A glutamate at the end of a helix was the most distinctive residue of this site, with several CDR3 side chains of the starting nanobody gathered around it. The target was a DUF3572 domain-containing protein from Alphaproteobacteria. All the structures and binding effects here were predicted by computation, and none were measured.

Target sequence: METNPNISEETEILALKALGWVLEDSERAQRLLALTGLDPRDLRSGLEDPAMLTSLLGFLANHEPDLLACAEAIDVEPARLAAAAEYLNNPGDFS

Starting nanobody: QVQLVESGGGMVQPGGSLRLSCAASGFTFSDYSMSWVRRAPGKGPEWVSVIYDDGGSTSYADSVEGRFTISRDNAKNTLYLQMNSLKPEDTALYYCARLAEVFGVLVPTYWGQGTQVTVSS

Here is the predicted structure of the unmutated complex.
């Protein structure tokens, strides 16, 4: 198997832009926090945390209308955003 | 439509200086706190500096305090980062970010495309 991270940096940038789109809308932000269990006080430090990015993209992957709207808002193909979700859910470390 | 466009990156030797700019449009710039965030090769985002919307209060990561200065020009809708005494570990893609208050916490919610800073001999 080739290494998973050959798109990892682009994927992280896409996830950060998607997170911003979610957080700018109070209803989406509230749903993200409720679904992920994240404490709002951890949002800022959580931007450095792959687990939070994974949770965000899982949130979007489970809400196709939000995924499509997010892709439009950040000007990317929905398939790229969906692939970012799939990449972050594929651990490069199997242990 | 909020847009943030970073510029001013480049290659520089250790000990050198660079000044980054971020041109902002699509919102009332003076109403928002702004931040620089960087991403070094193979690493996640690292928070570098904030300048607040209260007339210029600032904060810095320990790793850059004393060497970097964040500033803003509200008349020009532009955010700046003056980087002095640059080190190889400052090599990163530097992002301009607009901050939003989300349940009482200031977090970056709009990001530019980044400008590359490379510090090497």
């Amino acid at each position: 198997m080739e290494t998973n991270p050959n798109i990892s940096e682009e994927t992280e940038i896409l996830a950060l832009k998607a997170l911003g789109w979610v957080l700018e809308d109070s209803e989406r932000a509230q749903r993200l926090l409720a679904l992920t269990g994240l404490d709002p006080r951890d949002l800022r430090s959580g931007l450095e945390d792959p687990a939070m990015l994974t949770s965000l993209l899982g949130f979007l992957a489970n809400h196709e209308p939000d995924l499509l709207a997010c892709a439009e808002a950040i000007d990317v193909e929905p398939a790229r955003l969906a692939a970012a979700a799939e990449y972050l859910n594929n651990p490069g470390d199997f242990s | 439509q909020v847009q943030l466009v970073e510029s001013g990156g480049g290659m520089v030797q250790p000990g050198g200086s660079l000044r980054l700019s971020c041109a902002a449009s699509g919102f009332t710039f003076s109403d928002y706190s702004m931040s620089w965030v960087r991403r070094a090769p193979g690493k996640g985002p690292e928070w570098v500096s904030v300048i607040y919307d209260d007339g210029g209060s600032t904060s810095y990561a320990d790793s850059v305090e004393g060497r970097f200065t964040i500033s803003r020009d509200n008349a020009k809708n532009t955010l700046y980062l003056q980087m002095n005494s640059l080190k190889p570990e400052d090599t990163a893609l530097y992002y301009c970010a607009r901050l939003a208050e989300v349940f009482g916490v200031l977090v970056p919610t709009y990001w530019g495309q980044g400008t590359q800073v490379t510090v090497s001999s």

Numbering runs sequentially along each chain and follows no antibody scheme. That glutamate, target Glu24, formed a salt bridge with binder Arg98 and a hydrogen bond with binder Thr109. Nearby, the binder's Val102, Phe103, Val107 and Pro108 covered a largely hydrophobic target surface that included Leu23, Leu33, Pro40, Leu43 and Leu47. The framework also took part, with binder Arg39 pairing with target Glu12 and binder Trp47 resting on target Arg44.

The first variant combined A100K and V102Q in CDR3. Ala100 had only grazed target Glu24, while Val102 lay against target Leu23 and Leu43. The pair was predicted to leave the nanobody binding more tightly, and this became the current lead. Lys100 formed a salt bridge with Glu24 and a hydrogen bond to its backbone, and Gln102 hydrogen-bonded to target Ser26 and the Leu23 backbone. Binder Trp47 also gained bonds to target Arg44 and Glu48. Helix ends often expose backbone carbonyls, so long hydrogen-bond donors plausibly suited this spot, though neither mutation could be credited alone.

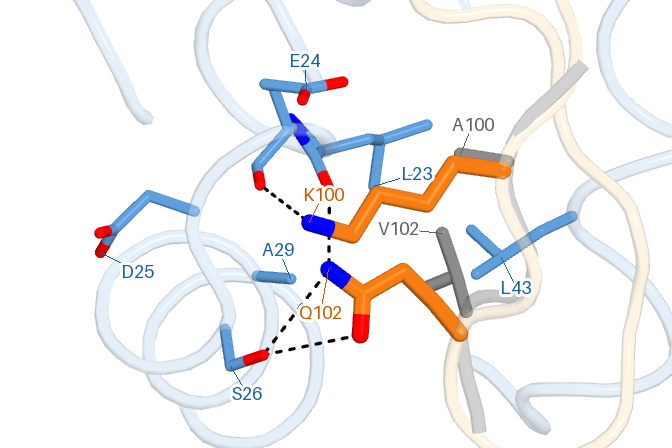
V102Q and A100K near target Leu23, Glu24 and Ser26, with old side chains in gray, new ones in orange and target residues in blue. The close-ups each come from a single predicted structure, whose polar contacts are dashed; only those that persist from model to model count as bonds in the text.

S57T changed a CDR2 serine that had no stable contact with the target. Introducing it left predicted binding about the same, and it was not carried forward. Thr57 made no lasting contact either, so its extra methyl group presumably had nothing to act on.

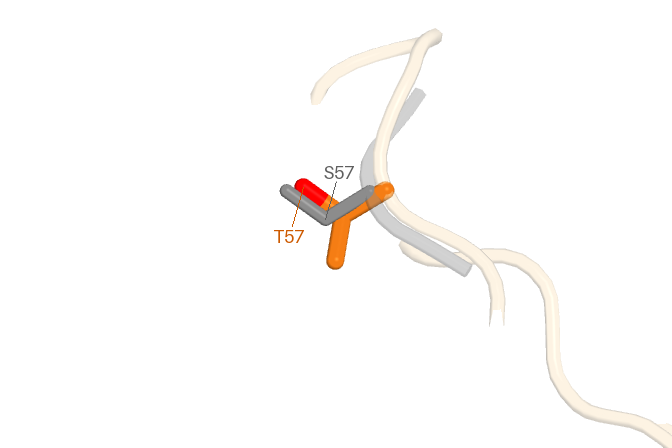
S57T, with no target residue close enough to be drawn.

Q102W and P108T replaced the glutamine bonded to target Leu23 and Ser26 and the CDR3 proline resting on target Leu47. Under these mutations, modelled binding was far worse than for the current lead. The variant could not be placed reliably on the target, so there were no new contacts to read. A bulky indole would struggle to reproduce the glutamine's bonds, and removing the proline may also have changed the loop's shape.

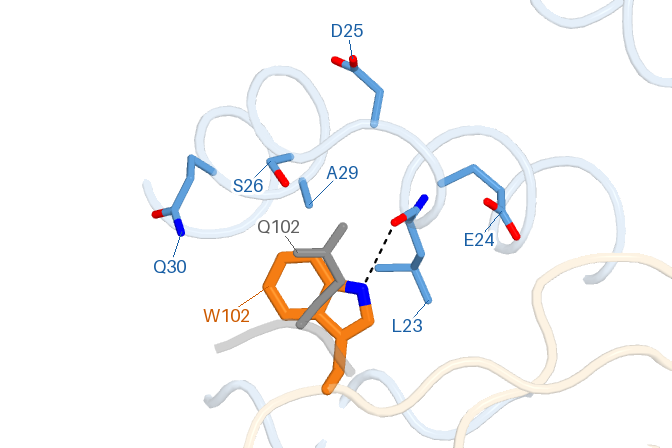
Q102W beside target Leu23, Glu24, Ser26 and Ala29.

Next came G56S in CDR2 with V105L and P108I in CDR3. Gly56 had no steady partner, Val105 touched target Arg41, and Pro108 sat on target Leu47. This variant's predicted grip was tighter than before, and all three mutations entered the current lead. Leu105 reached target Pro40 as well as Arg41, Ile108 only brushed target Gly20, Leu23 and Leu47, and Ser56 made no stable contact. Binder Phe103 and Val107 gained packing on target Leu43 and Arg44, respectively, while some contacts with target Glu48 and Gly20 disappeared. The leucine's longer reach or a resettled loop could explain the gain.

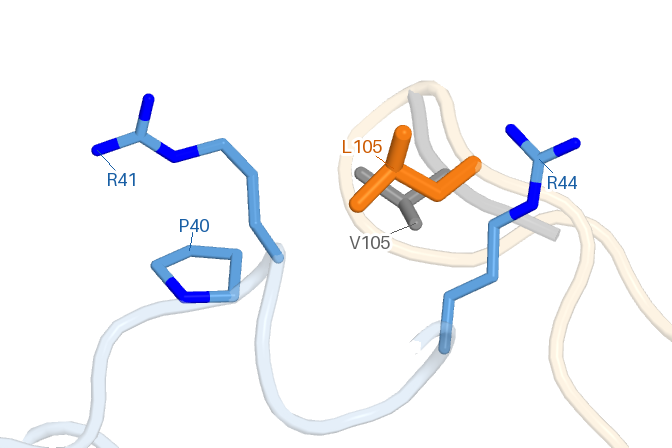
V105L next to target Pro40, Arg41 and Arg44.

T109V altered the CDR3 threonine that lay against target Leu23 and Glu24 and hydrogen-bonded to the latter. In the prediction, it left the nanobody binding far less tightly, so Thr109 stayed. Val109 touched both residues but made no hydrogen bond, and binder Val107 lost contact with target Arg44. Valine is nearly the same shape as threonine, with a methyl in place of the hydroxyl, so this was good evidence that the bond to Glu24 mattered.

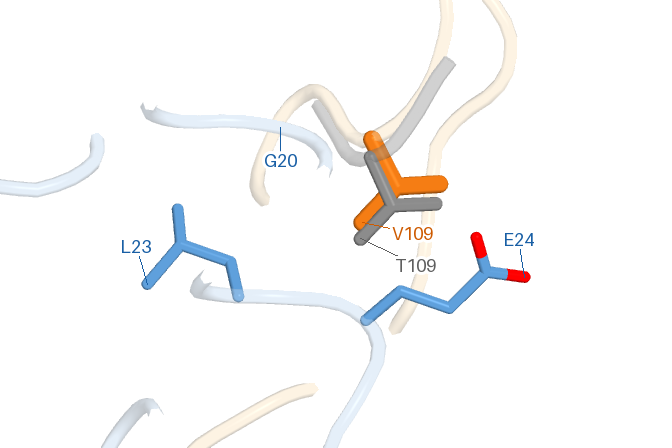
T109V beside target Gly20, Leu23 and Glu24.

V107L lengthened a CDR3 side chain nestled among target Leu23, Leu43 and Arg44. Introducing it raised computed binding, and the variant became the current lead. Leu107 had the same partners, while binder Arg39 picked up a contact with target Ile13. The additional carbon probably filled the space between the target leucines more snugly, although the contacts alone did not establish that.

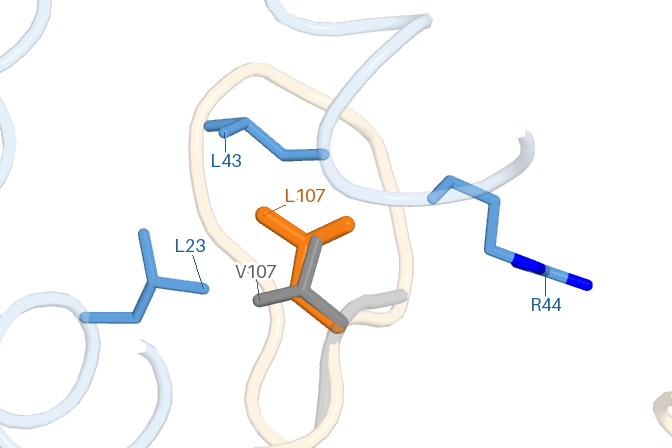
V107L among target Leu23, Leu43 and Arg44.

Y32F in CDR1 came with R98K and K100H in CDR3, all around target Glu24. Tyr32 had skimmed it, Arg98 made the salt bridge, and Lys100 bonded to its backbone. With these mutations, predicted binding was much worse than for the current lead. Lys98 kept the salt bridge, but His100 touched Glu24 without the backbone bond and Phe32 had no steady contact. Among other losses, binder Gln102 no longer bonded to target Ser26. The shorter histidine may have loosened this polar network, though its effect was not isolated.

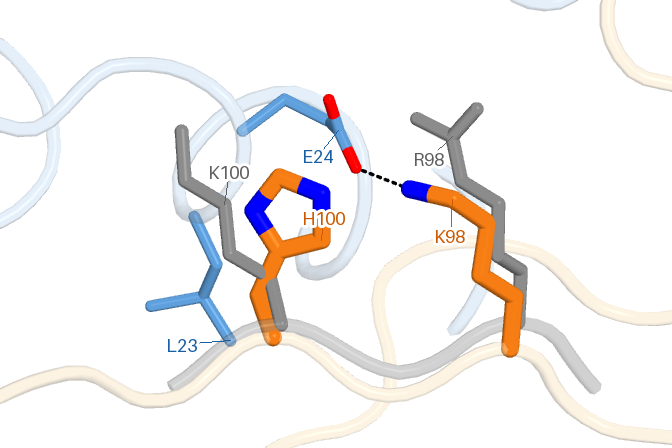
K100H and R98K near target Leu23 and Glu24.

E101D and Q102V changed a CDR3 glutamate with no stable target contact and the glutamine bonded to target Leu23 and Ser26. The variant's modelled grip was far looser than the current lead's. Asp101 likewise found no partner, and Val102 leaned on Leu23 without either hydrogen bond. Losing those bonds was the simplest explanation, but an effect of aspartate on the loop remained possible.

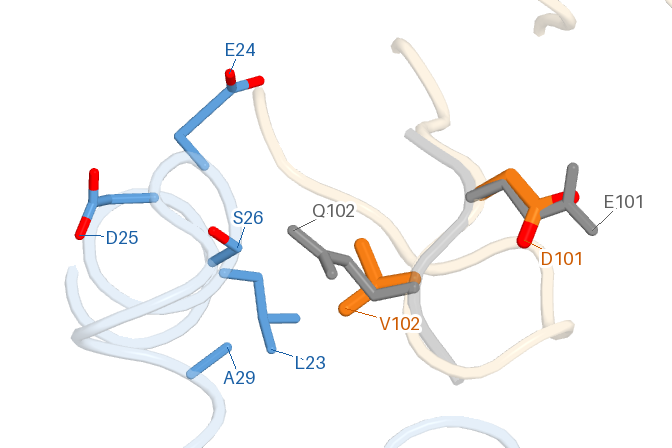
Q102V and E101D near target Leu23, Glu24 and Ser26.

K100A, Q102V and I108A shortened three CDR3 side chains. Lys100 and Gln102 had bonded to the target's Leu23, Glu24 and Ser26, while Ile108 made only glancing contacts. Together the mutations were expected to leave the nanobody binding far less tightly, and they were dropped. No dependable bound arrangement emerged. Removing both donors from the helix end was a likely cause, perhaps compounded by the smaller residue at 108.

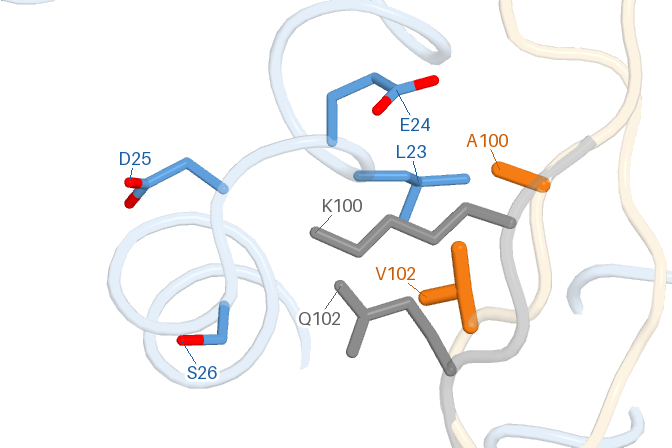
Q102V and K100A beside target Leu23, Glu24, Asp25 and Ser26.

Another variant carried Y32I, F103L and T109P. Tyr32 had lightly touched target Glu24, Phe103 sat among target Ala29, Gln30, Leu33 and Pro40, and Thr109 bonded to Glu24. Introducing these sharply lowered predicted binding, so the current lead stood. The complex was too uncertain to interpret. On chemical grounds, proline would remove the threonine hydroxyl and constrain the backbone, and leucine would offer less surface than the aromatic ring.

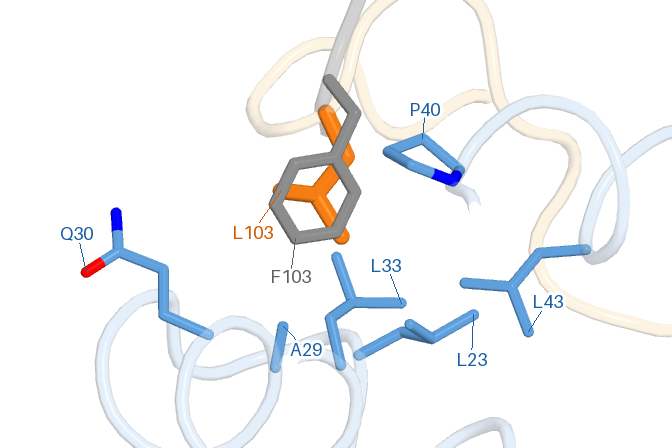
F103L among target Ala29, Gln30, Leu33 and Pro40.

L106D and L107I altered adjacent CDR3 leucines. Leu106 had bonded through its backbone to target Arg44, and Leu107 lay against target Leu23, Leu43 and Arg44. Under this pair, computed binding was far worse, and both leucines were retained. There was no trustworthy placement to explain why. Aspartate might look attractive near an arginine, but the existing bond came from the main chain and needed no charge. Either that new charge or isoleucine's different branching could have upset the loop.

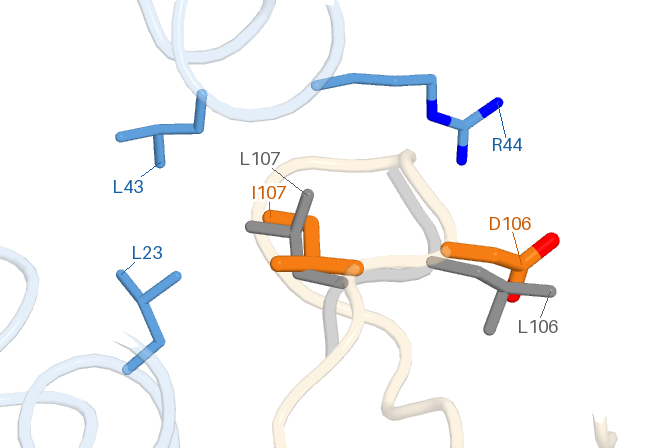
L107I and L106D near target Leu23, Leu43 and Arg44.

K100Y by itself replaced the lysine that lay along target Glu24 and bonded to its backbone. The variant's predicted grip was much looser than before, so Lys100 was kept. Where the tyrosine would sit remained uncertain, as did the whole complex. A rigid, neutral ring was probably a poor substitute for a flexible, positively charged donor at this acidic spot.

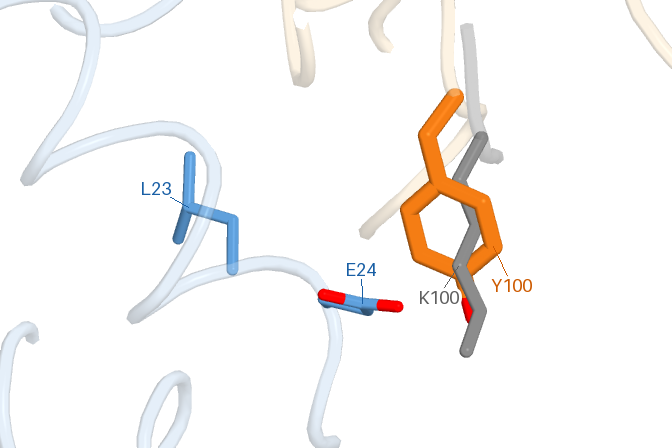
K100Y beside target Leu23 and Glu24.

I108L changed a CDR3 residue that only brushed target Gly20, Leu23 and Leu47. It was predicted to leave the nanobody binding far less tightly and was not adopted. Leu108 settled against Leu47, while binder Trp47 lost its own contact with that target residue. These small shifts did not explain so large a drop. Isoleucine's branching close to the backbone may have supported the loop's shape, which is a reason for caution even at positions with little direct contact.

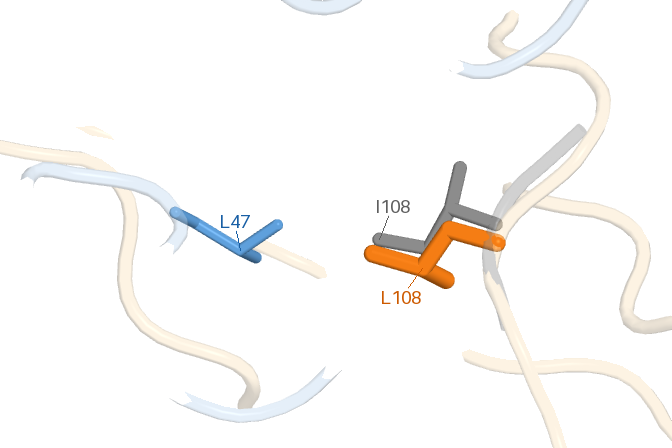
I108L next to target Leu47.

R98K and T109E changed two binder residues that held target Glu24, one by a salt bridge and the other by a hydrogen bond. Introducing them greatly lowered modelled binding relative to the current lead. No convincing bound structure was obtained. Lys98 had preserved the salt bridge in an earlier variant, so suspicion fell more on Glu109, which would put a negative charge beside the target's carboxylate. That did not show R98K to be harmless.

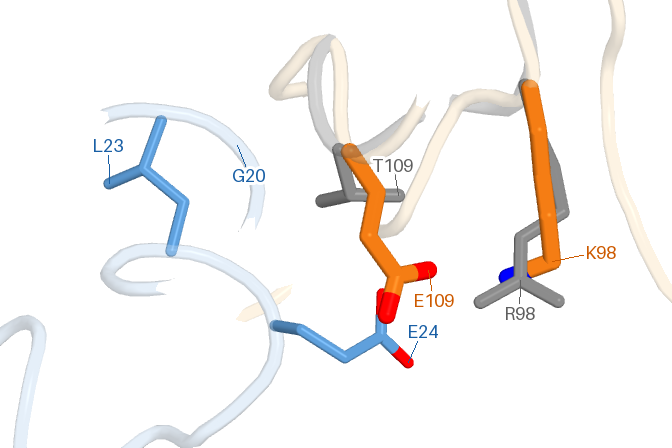
T109E and R98K, laid onto the earlier design's pose, near target Gly20, Leu23 and Glu24.

Q102I and F103Y replaced the glutamine bonded to target Leu23 and Ser26 and the ring lying on target Ala29, Gln30, Leu33 and Pro40. With both in place, predicted binding was far worse, and neither was kept. Ile102 touched Leu23 without hydrogen bonds, and Tyr103 exchanged Gln30 for target Leu43. Binder Lys100 regained a salt bridge to target Glu24, but binder Pro45, Trp47 and Leu105 lost contacts. The missing glutamine bonds probably hurt, as might a hydroxyl in a mostly nonpolar patch.

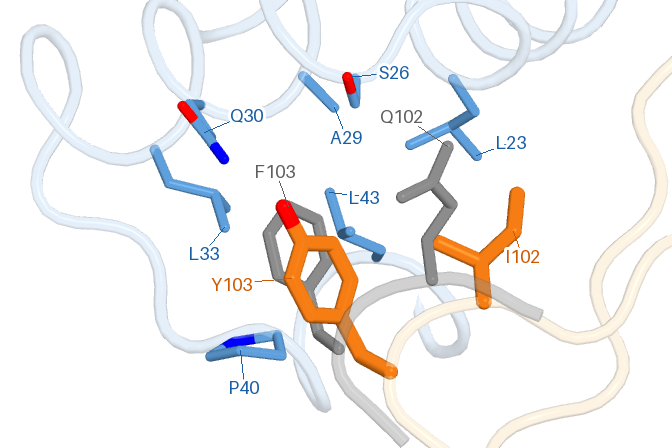
F103Y and Q102I among target Leu23, Ser26, Ala29, Leu33, Pro40 and Leu43.

Q102V and L105V restored two starting residues, removing the glutamine that bonded to target Leu23 and Ser26 and the leucine that covered target Pro40 and Arg41. This variant's computed grip was far looser than the current lead's. Val105 kept both partners and added target Arg44, whereas Val102 merely rested on Leu23. With packing at 105 preserved, the lost hydrogen bonds at 102 again looked the likelier cause.

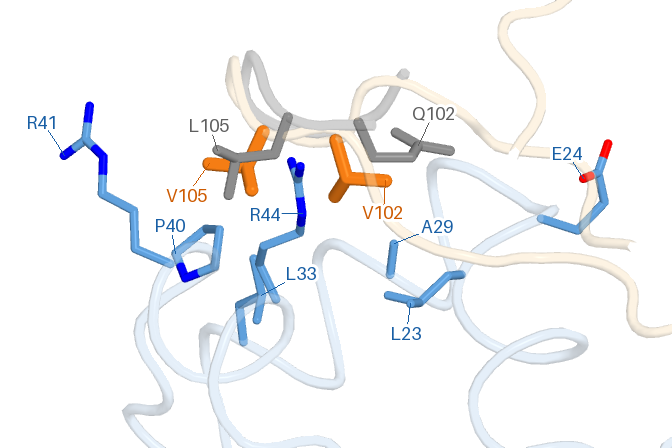
Q102V and L105V near target Leu23, Pro40, Arg41 and Arg44.

L107S and T109H changed the leucine set against target Leu23, Leu43 and Arg44 and the threonine bonded to target Glu24. The pair was predicted to leave the nanobody binding much less tightly than the current lead. Its position on the target could not be resolved with confidence. Serine would probably leave the hydrophobic patch underfilled, and histidine may have been too large to bond as threonine did.

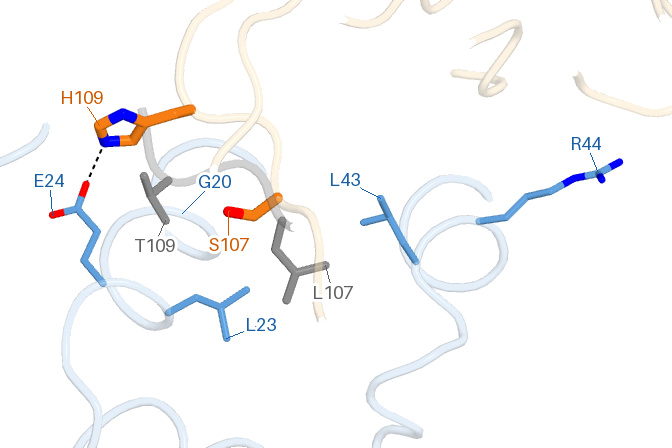
T109H and L107S near target Gly20, Leu23, Glu24, Leu43 and Arg44.

The best design overall was the one completed by V107L, carrying G56S, A100K, V102Q, V105L, V107L and P108I. It was predicted to bind far better than the starting nanobody, with a confidently modelled interface.

Final sequence: QVQLVESGGGMVQPGGSLRLSCAASGFTFSDYSMSWVRRAPGKGPEWVSVIYDDGSSTSYADSVEGRFTISRDNAKNTLYLQMNSLKPEDTALYYCARLKEQFGLLLITYWGQGTQVTVSS

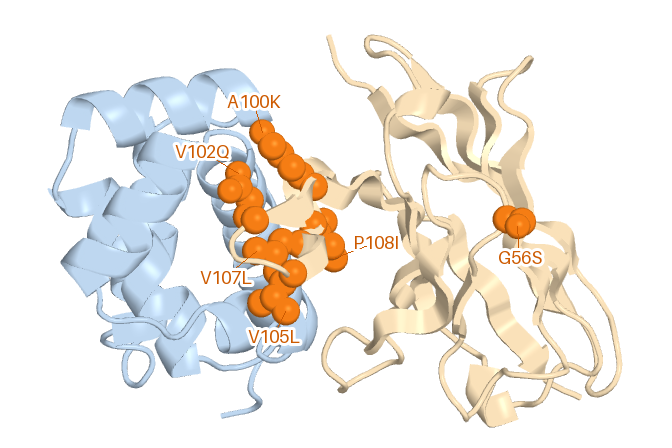
The whole final complex, with the target in pale blue, the binder in pale orange and side chains that differ from the start as orange spheres.

For a binder to this target, the predictions favored a CDR3 that met the helix end at target Leu23, Glu24 and Ser26 with well-placed polar groups. That meant a flexible cation at Lys100, an amide at Gln102 and a small hydroxyl side chain at Thr109, alongside the Arg98 salt bridge. Single mutations supported Lys100 and Thr109, while the case for Gln102 was consistent but came only from combinations.

On the neighboring hydrophobic surface, they favored binder Leu107 over valine and Ile108 over leucine, each tested alone. Binder Phe103 and Leu105 covered the area around target Pro40, though their separate contributions were unknown. The Leu106 backbone and the framework's Arg39, Pro45, Trp47, Tyr95 and Trp111 completed the binder's side of the interface, while positions 56 and 57 made no steady contact.

The predictions argued against an aromatic residue at binder position 100, a hydrophobic one at 102 and loss of the hydroxyl at 109. More tentatively, they disfavored acidic residues at 106 or 109 and a small polar one at 107. Even swaps that preserved side-chain size carried large predicted costs in this loop when they removed a hydrogen bond or moved a branch point.